Reading an interface on DUF3237 one substitution at a time

The target is a DUF3237 domain-containing protein from the bacterial family Oscillospiraceae, and the sequence shown may be one domain of it. DUF stands for "domain of unknown function". The binder is a minibinder, a small protein of 63 residues.

Everything that follows is computed: the structures are models, and the effect of each substitution is inferred from the interface score of a structure prediction model, not measured. Whether any of these designs binds in reality is unknown.

Target sequence: MTELIVTINVTTYDAYMFDSENSRVVMIPFSGVAEGNYFAGKTIADGIDTQITAGGSFTLSARYMLEGTDRSGEKCRLFIENNGTSLDNCVPKIYTDSKELAFLESARLTADVECVANGVVVRIYMHS

Starting binder sequence: SMTPAEKELAKRAFGLYMFLLTGVPGLTKVSVDYDPDTDSYTFTVTDKDGDKYVIILTRLEKQ

A model of the two together, with the target as the first chain:
């Protein structure tokens, strides 16, 4: 069974990078607005997507914290970490101080990314 | 919501953005701006010497 947990509308404007002898580092600040049946909120500061190419391999790590409300209407935070070796091979993890959403910390999660003007739409699904 | 043509252009713009981020050596900054009035993307690219370049992606048939 696959269930949509949250949709995040991600906006990015600038990316910063450099080359070194053996690597390329890219840092992409972004903001996000989350919506869905389980949680609605927005990033409390820019999230950061770090993409590193080194030794012929590629990794990415996006880390961001959102504040909003859970299904009970209580204020809470989510911290989301999305790590992978390609845009199509990423595993999100969610941490939260919400008792209603605590099950997300041990959930099997996947994320889809859709390109849109000025950013992407990220959809996080739970699998059971 | 985006039309099919707008969605296709967004996919092309995303591909160009990713190429600039990962495939073009010697850059220090890439900025992107979308103009909905013209359905166009403007990339501003800064290199390691501080020189700036502009790339505009738009569909010609929309003129």
């Amino acid at each position: 069974m696959t269930e949509l947990i949250v949709t995040i509308n991600v906006t990015t404007y600038d990316a910063y990078m450099f080359d070194s002898e053996n690597s390329r580092v890219v840092m992409i600040p972004f903001s996000g607005v989350a919506e869905g049946n389980y949680f609605a909120g927005k990033t409390i500061a820019d999230g950061i997507d770090t993409q590193i190419t080194a030794g012929g391999s590629f990794t990415l790590s996006a880390r961001y914290m959102l504040e909003g409300t859970d299904r009970s209407g209580e204020k809470c935070r989510l911290f989301i970490e999305n790590n992978g070796t390609s845009l199509d091979n990423c595993v999100p993890k969610i941490y939260t101080d919400s008792k209603e959403l605590a099950f997300l910390e041990s959930a099997r999660l996947t994320a889809d990314v859709e390109c849109v003007a000025n950013g992407v739409v990220v959809r996080i699904y739970m699998h059971s | 919501s985006m039309t099919p043509a707008e969605k296709e252009l967004a996919k092309r713009a995303f591909g160009l953005y990713m190429f600039l981020l990962t495939g073009v050596p010697g850059l220090t900054k890439v900025s992107v701006d979308y103009d909905p009035d013209t359905d166009s993307y403007t990339f501003t690219v800064t290199d390691k010497d501080g020189d700036k370049y502009v790339i505009i992606l738009t569909r010609l048939e929309k003129q």

The target site has three parts. The first is a stretch from T12 to D19, mostly strand, with Y13 and D14 in a loop. It offers exposed backbone, the acidic side chains of D14 and D19, and the greasy side chain of M17. The second is a neighboring patch with R24, V26 and I28. The third is formed by L87 and the segment from C115 to V120, which is largely nonpolar but has the polar N118 within it.

The starting binder meets this site with a helix, a loop and a strand. On its helix, F14, M18 and L21 pack against the target's L87, C115, V120 and V26. In its loop, the backbones of V24 and G26 hydrogen bond to the target's R24 and D19, and L27 packs on M17. On its strand, T28, V30 and V32 pair backbone to backbone with the target's M17, A15 and Y13, while K29 forms a salt bridge with D14.

In each round, substitutions are made to the best design so far, called the template. A useful exercise is to pause once the substitution is described and guess the result.

The first round is Y34N, on the binder's first strand. Y34 packs on the target's A117, and its backbone hydrogen bonds to N118. By the score, the substitution makes almost no difference, and the template stays as it is. N34 is left with only a slight contact to A117, and the backbone bond is no longer seen. The contacts alone would suggest a loss, so they do not explain the result.

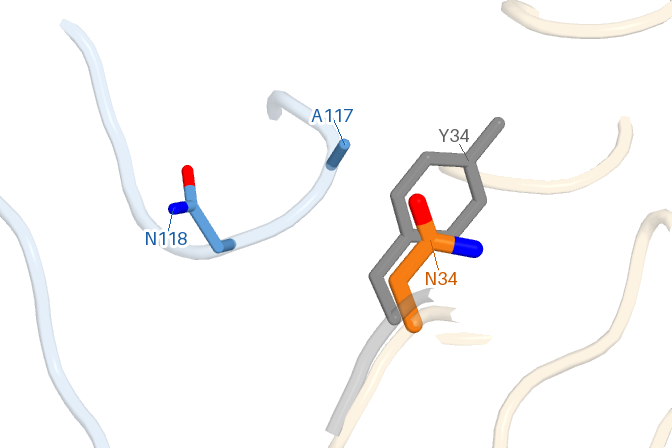
Close-up of Y34N, with the old side chain in gray, the new one in orange, and the target's A117 and N118 in blue. Throughout, dashed lines are the polar contacts of just the one model drawn; the text goes by what most predictions agree on, which may be fewer bonds.

The next round is T28V, at the start of the same binder strand. T28 pairs with the target's M17 through backbone hydrogen bonds. The modelled interface is essentially unchanged, so T28 remains in the template. V28 keeps the pairing, and the binder's V32 now packs on the target's Y13. A likely reason for the small effect is that the bond belongs to the backbone, which both residues share.

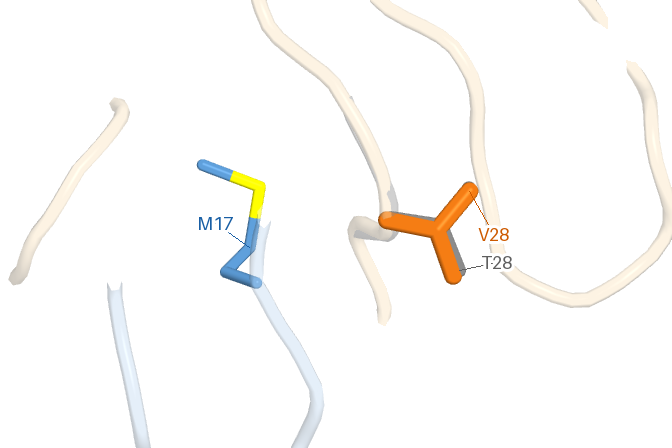
Close-up of T28V beside the target's M17.

Two substitutions come together in the following round, Y17F + K29S. Y17, on the binder's helix, lies at the margin of the target's T12, D14, A15 and I28. K29, on the strand, packs on the target's D14 and Y16 and forms the salt bridge with D14. The pair is far inferior by the score, and neither is kept. The model no longer places either residue reliably against the target. Serine is short and uncharged, so losing the salt bridge may contribute, but the round cannot separate the two changes.

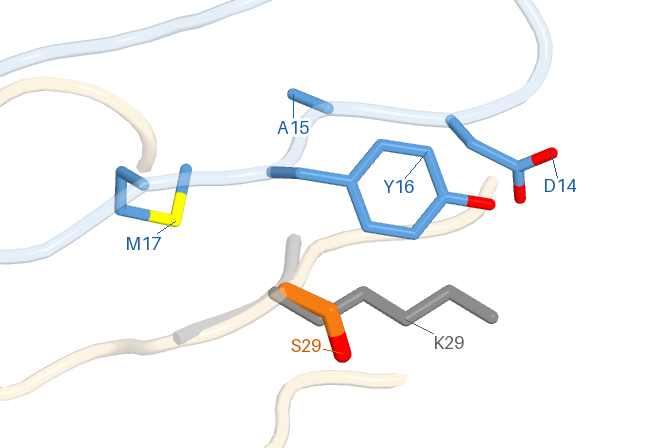
Close-up of K29S from this round, with the target's D14, A15, Y16 and M17.

V30D changes the middle of the binder strand. V30 pairs backbone to backbone with the target's A15 and packs its side chain on M17. The predicted effect is strongly negative, and V30 stays. The model gives no reliable placement for D30. Probably a charged side chain is a poor replacement for a greasy one beside methionine.

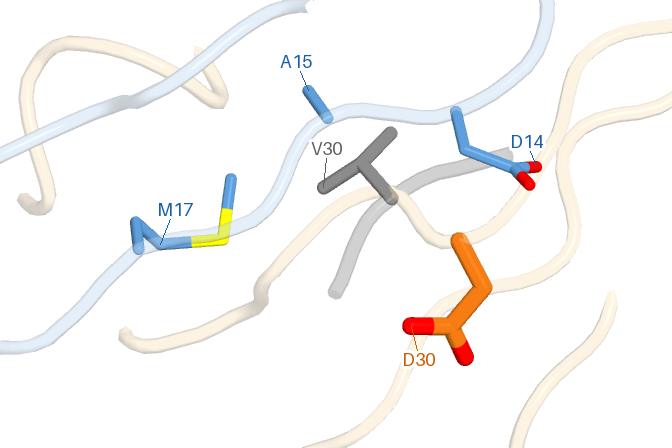
Close-up of V30D, with the variant laid onto the earlier design's pose, near the target's D14, A15 and M17.

The next round joins G26N + V32R. G26, in the binder's loop, hydrogen bonds through its backbone to the target's D19. V32, on the strand, pairs through its backbone with Y13. The modelled interface improves, and both substitutions enter the template. N26 keeps the backbone bond to D19, while R32 hydrogen bonds to the target's T12. That new polar contact may help, since valine's side chain cannot hydrogen bond, but the two changes arrive together and the credit stays shared.

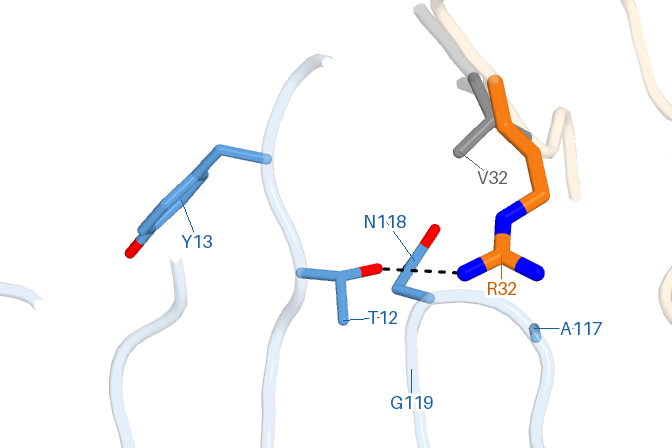
Close-up of V32R, with the target's T12, Y13, A117, N118 and G119.

Y17G + K29S is made on the template that carries N26 and R32. Y17 lies near the target's Y13, A15 and I28 without firm contact, and K29 still holds its salt bridge with D14. This pair is a far poorer predicted binder, and the template is unchanged. G17 has no lasting contact with the target, and S29 packs on Y16 but has lost the salt bridge. The missing positive charge again offers a plausible reason, although glycine on the helix could also be to blame.

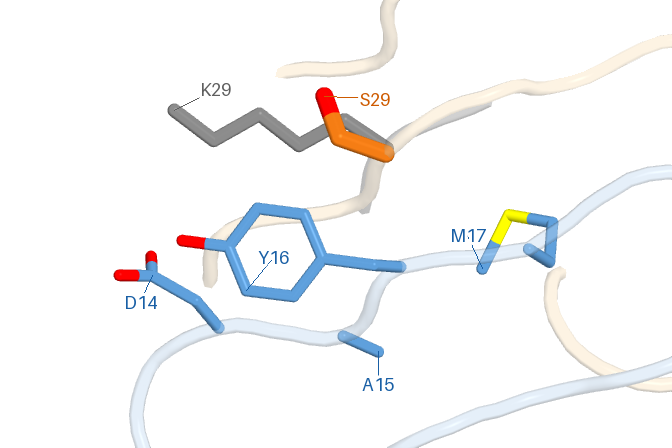
Close-up of K29S from this round, with the target's D14, A15, Y16 and M17.

T28V comes up again, this time with N26 and R32 in place. T28 makes the same backbone pairing with the target's M17. The score barely separates the variant from the template, and T28 is retained. V28 preserves the pairing. As before, it seems that the backbone does the work here and the side chain matters little.

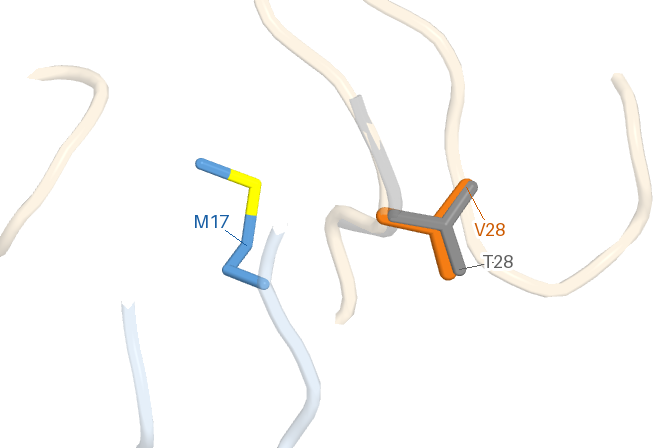
Close-up of T28V on the newer template, beside the target's M17.

The binder's loop changes at two neighboring positions in P25I + N26M. P25 only grazes the target's D19 and R24, and N26 hydrogen bonds through its backbone to D19. The modelled interface deteriorates, and neither substitution is carried forward. I25 has no steady contact, M26 packs on D19 in place of the backbone bond, and the adjacent V24 loses its backbone bond to R24. Replacing proline, which is unusually rigid, may let the loop shift, but this round does not show which change is responsible.

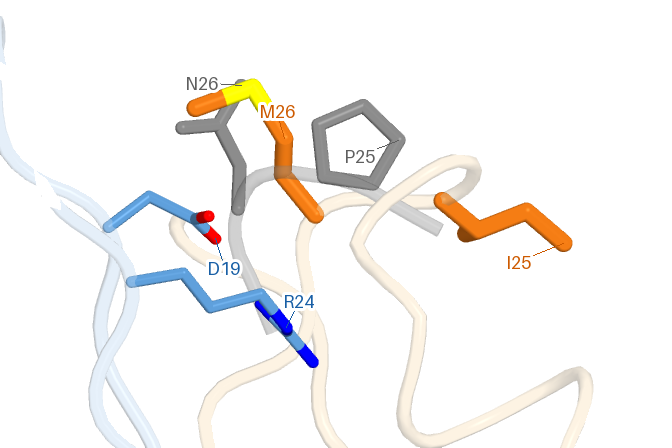
Close-up of P25I and N26M, with the target's D19 and R24.

Y17R changes the helix position alone. Y17 has only loose contact with the target's Y13, A15 and I28. The variant is superior by the score, and R17 joins the template. Its side chain hydrogen bonds to the backbone of the target's Y13. Elsewhere on the binder's helix, A10 now packs on V116, F14 on V120 and L21 on I28. Arginine is long and rich in hydrogen-bonding groups, which probably suits a neighbor that offers exposed backbone.

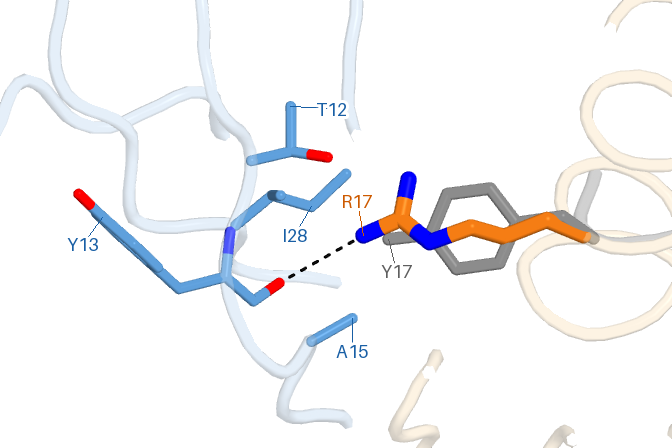
Close-up of Y17R, with the target's T12, Y13, A15 and I28.

The next round is R32F. In the template, the side chain of R32 hydrogen bonds to T12 and to the backbones of T12 and N118, and it also packs on N118. The predicted effect is negative and large, so R32 stays. F32 still packs on N118 but has none of those hydrogen bonds. The binder's R17 gains one to T12, while L21 loses its contact with I28. Phenylalanine brings bulk without polarity, which is probably the wrong trade here.

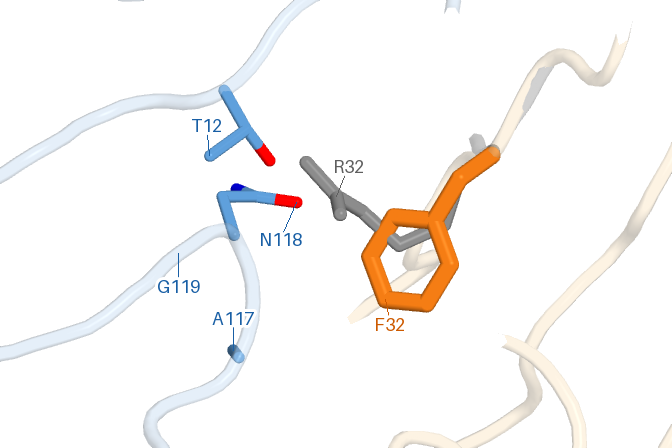
Close-up of R32F, with the target's T12, A117, N118 and G119.

L27V is a trim at the end of the binder's loop. L27 packs on the target's M17. The variant is inferior by the score, and the template keeps L27. V27 still packs on M17, so the list of contacts looks the same. The smaller valine probably covers less of the methionine.

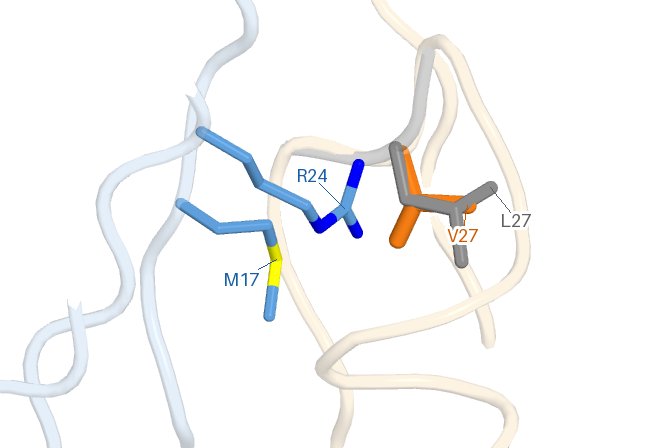
Close-up of L27V, with the target's M17 and R24.

R32V restores the residue that the starting design has at this strand position. It replaces the arginine that bonds to the target's T12 and N118. The result is a poorer predicted binder, and R32 remains. V32 finds no steady contact with the target. On the helix, R17 loses its bond to the backbone of Y13, and L21 its packing on I28. The lost hydrogen bonds are the likeliest reason, as valine's side chain can form none.

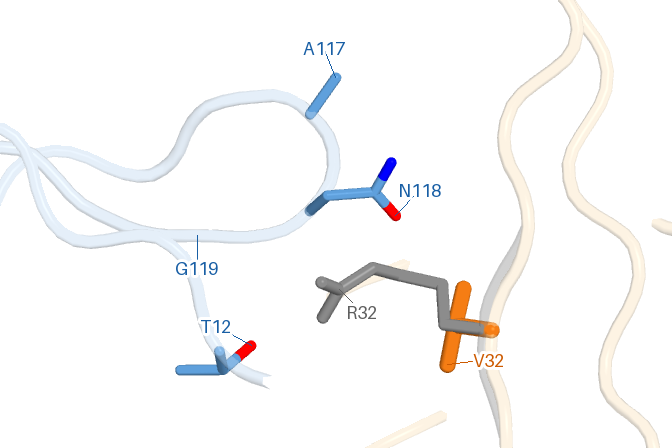
Close-up of R32V, with the target's T12, A117, N118 and G119.

A10V adds a little bulk to the binder's helix, where A10 packs on the target's V116. The modelled interface holds level, and the template keeps alanine. V10 reaches C115 and A117 as well as V116, but L21 no longer packs on I28. Contacts are gained in one place and lost in another, which may be why the score hardly moves.

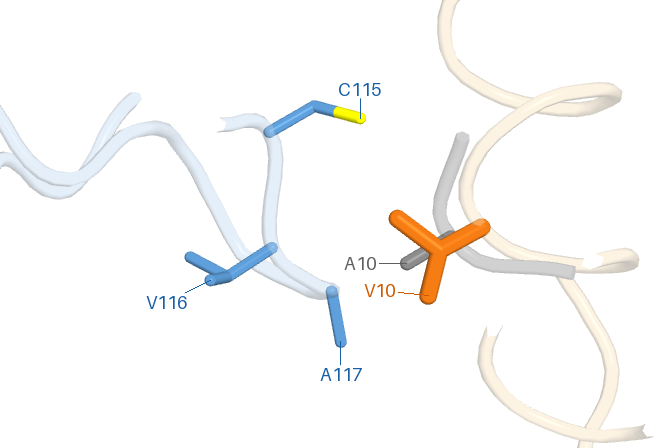
Close-up of A10V, with the target's C115, V116 and A117.

R32I places another greasy residue at position 32, where the arginine bonds to T12 and N118. The modelled interface deteriorates, and R32 is kept. I32 pairs backbone to backbone with the target's Y13 and packs on it. Meanwhile, R17 exchanges its bond to the Y13 backbone for one to T12, L21 packs on A15, and A10 and F14 lose their contacts with V116 and V120. The restored pairing does not appear to make up for the arginine's lost polar contacts.

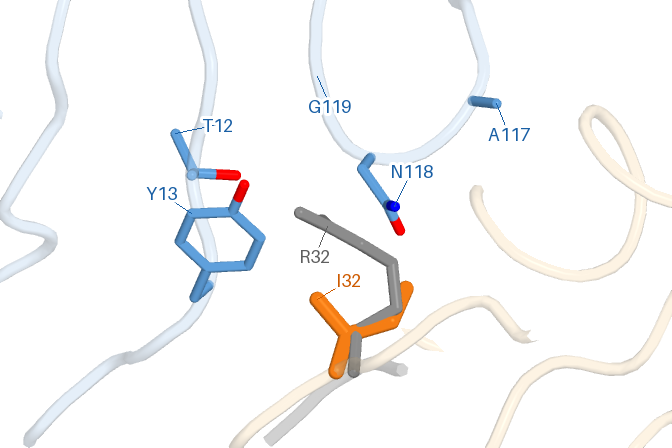
Close-up of R32I, with the target's T12, Y13, A117, N118 and G119.

T28V + R32V combines two substitutions already seen singly. T28 pairs with the target's M17 through its backbone, and R32 holds T12 and N118. The pair is inferior by the score, and the template does not change. V28 keeps its pairing, and V32 pairs with and packs on Y13. R17 bonds to T12 instead of the Y13 backbone, L21 packs on A15, Y41 gains a bond to the backbone of A117, and K29 loses its salt bridge with D14. Since T28V alone has little effect on earlier templates and R32V alone is unfavorable, the loss of arginine is the likelier cause.

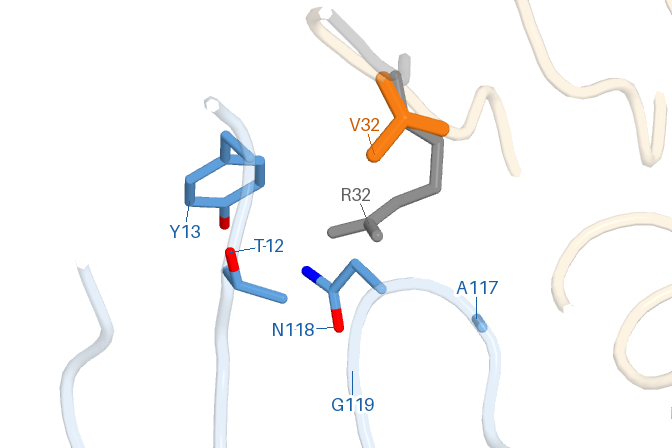
Close-up of R32V from this round, with the target's T12, Y13, A117, N118 and G119.

N26L changes the binder's loop at one position. N26 hydrogen bonds to the target's D19 through its backbone. The predicted effect is close to nil, and N26 stays. L26 keeps the backbone bond and also packs on D19. Because the bond does not depend on the side chain, swapping a polar residue for a greasy one probably costs little.

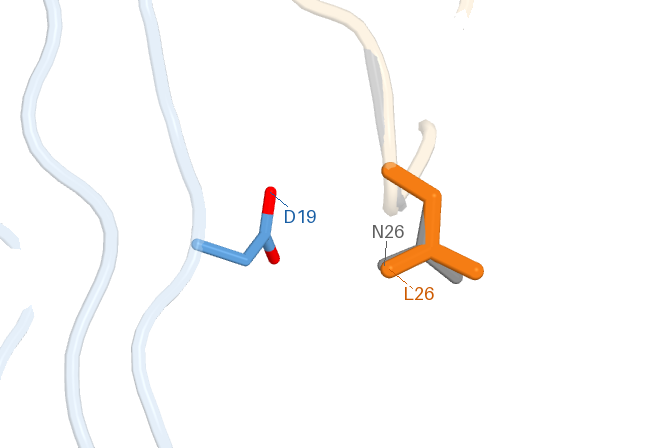
Close-up of N26L beside the target's D19.

V24T lies slightly earlier in the same loop. V24 hydrogen bonds to the target's R24 through its backbone. The variant scores on a par with the template, which is left as it is. T24 makes the same bond. Valine and threonine are similar in size, and the shared backbone contact is probably what counts.

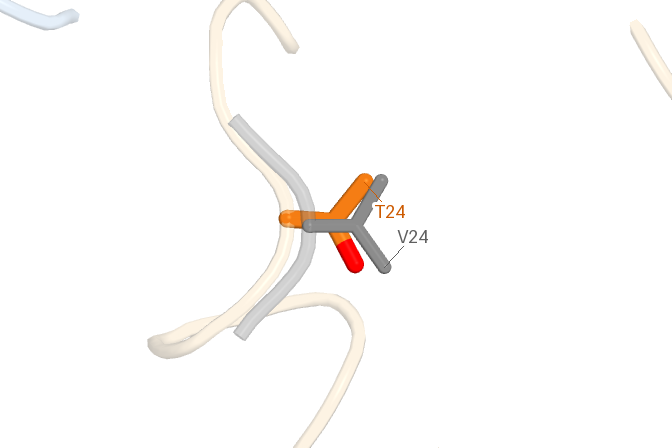
Close-up of V24T, where no target residue is close enough to be drawn.

M18Q returns to the binder's helix, where M18 packs on the target's L87. The variant is a better predicted binder, and Q18 enters the template. It still packs on L87 and also hydrogen bonds to the target's Q51. Glutamine is about as long as methionine but polar, so it can probably keep the packing while adding a bond.

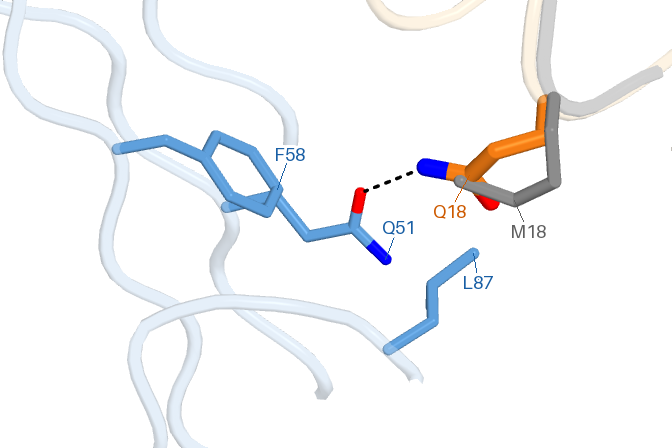
Close-up of M18Q, with the target's Q51, F58 and L87.

N26L appears once more, on the template that includes Q18. N26 makes its usual backbone bond to the target's D19. The score again shows no real difference, and asparagine remains. L26 keeps the backbone bond, which fits the earlier reading that the side chain here has little influence.

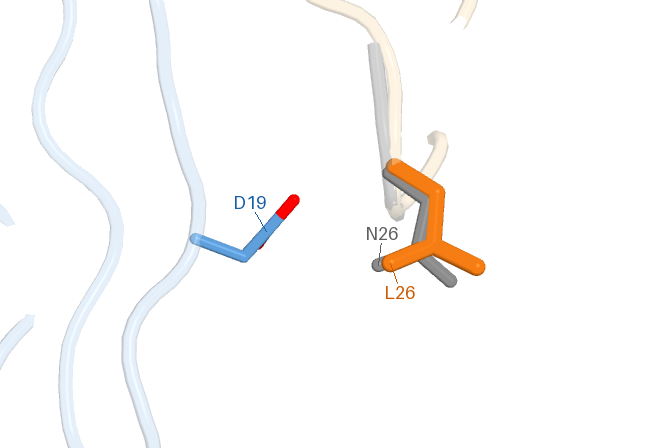
Close-up of N26L on the template with Q18, beside the target's D19.

The best design overall is therefore the template with Q18, which carries G26N, V32R, Y17R and M18Q. By the score it is far superior to the starting design.

Final binder sequence: SMTPAEKELAKRAFGLRQFLLTGVPNLTKVSRDYDPDTDSYTFTVTDKDGDKYVIILTRLEKQ

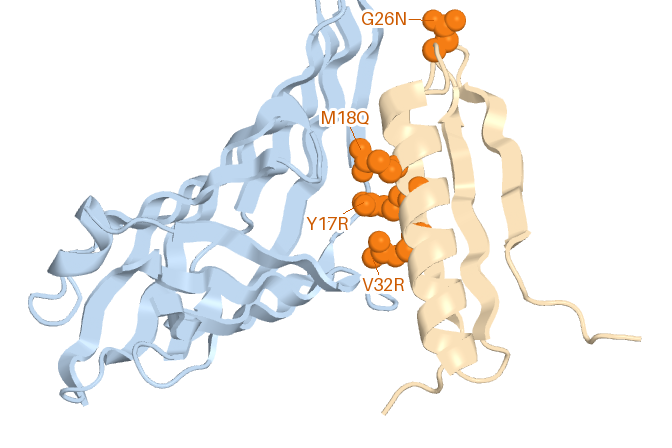
The whole final complex, with the target in pale blue, the binder in pale orange, and the side chains that differ from the start as orange spheres.

What does this target want from a binder? The predictions favor a strand that pairs with the target's segment from Y13 to M17, flanked by side chains matched to their neighbors. Position 32 gives the clearest lesson: they favor arginine, which can bond to T12 and N118, over phenylalanine, valine or isoleucine. On the helix, they favor arginine at 17, near the backbone of Y13, and glutamine at 18, which packs on L87 while bonding to Q51.

Near M17, the predictions favor greasy side chains of adequate size: leucine over valine at 27, and valine over aspartate at 30. At 29, lysine is the sensible choice beside the acidic D14, but with some doubt, because serine is seen there only alongside changes at 17. F14 and L21 pack on the target's nonpolar surface and are never varied, so their importance is presumed.

Other positions are more forgiving. Threonine or valine serves at 28, valine or threonine at 24, asparagine or leucine at 26, and alanine or valine at 10; at 34, asparagine scores about as well as tyrosine in the starting design. Where the backbone makes the contact, the side chain often has room to vary. The loop still calls for care, since changing P25 and N26 together is unfavorable and the cause is unresolved. Above all, the predictions favor avoiding a negative charge at 30, a purely greasy side chain at 32, and the loss of lysine's charge at 29.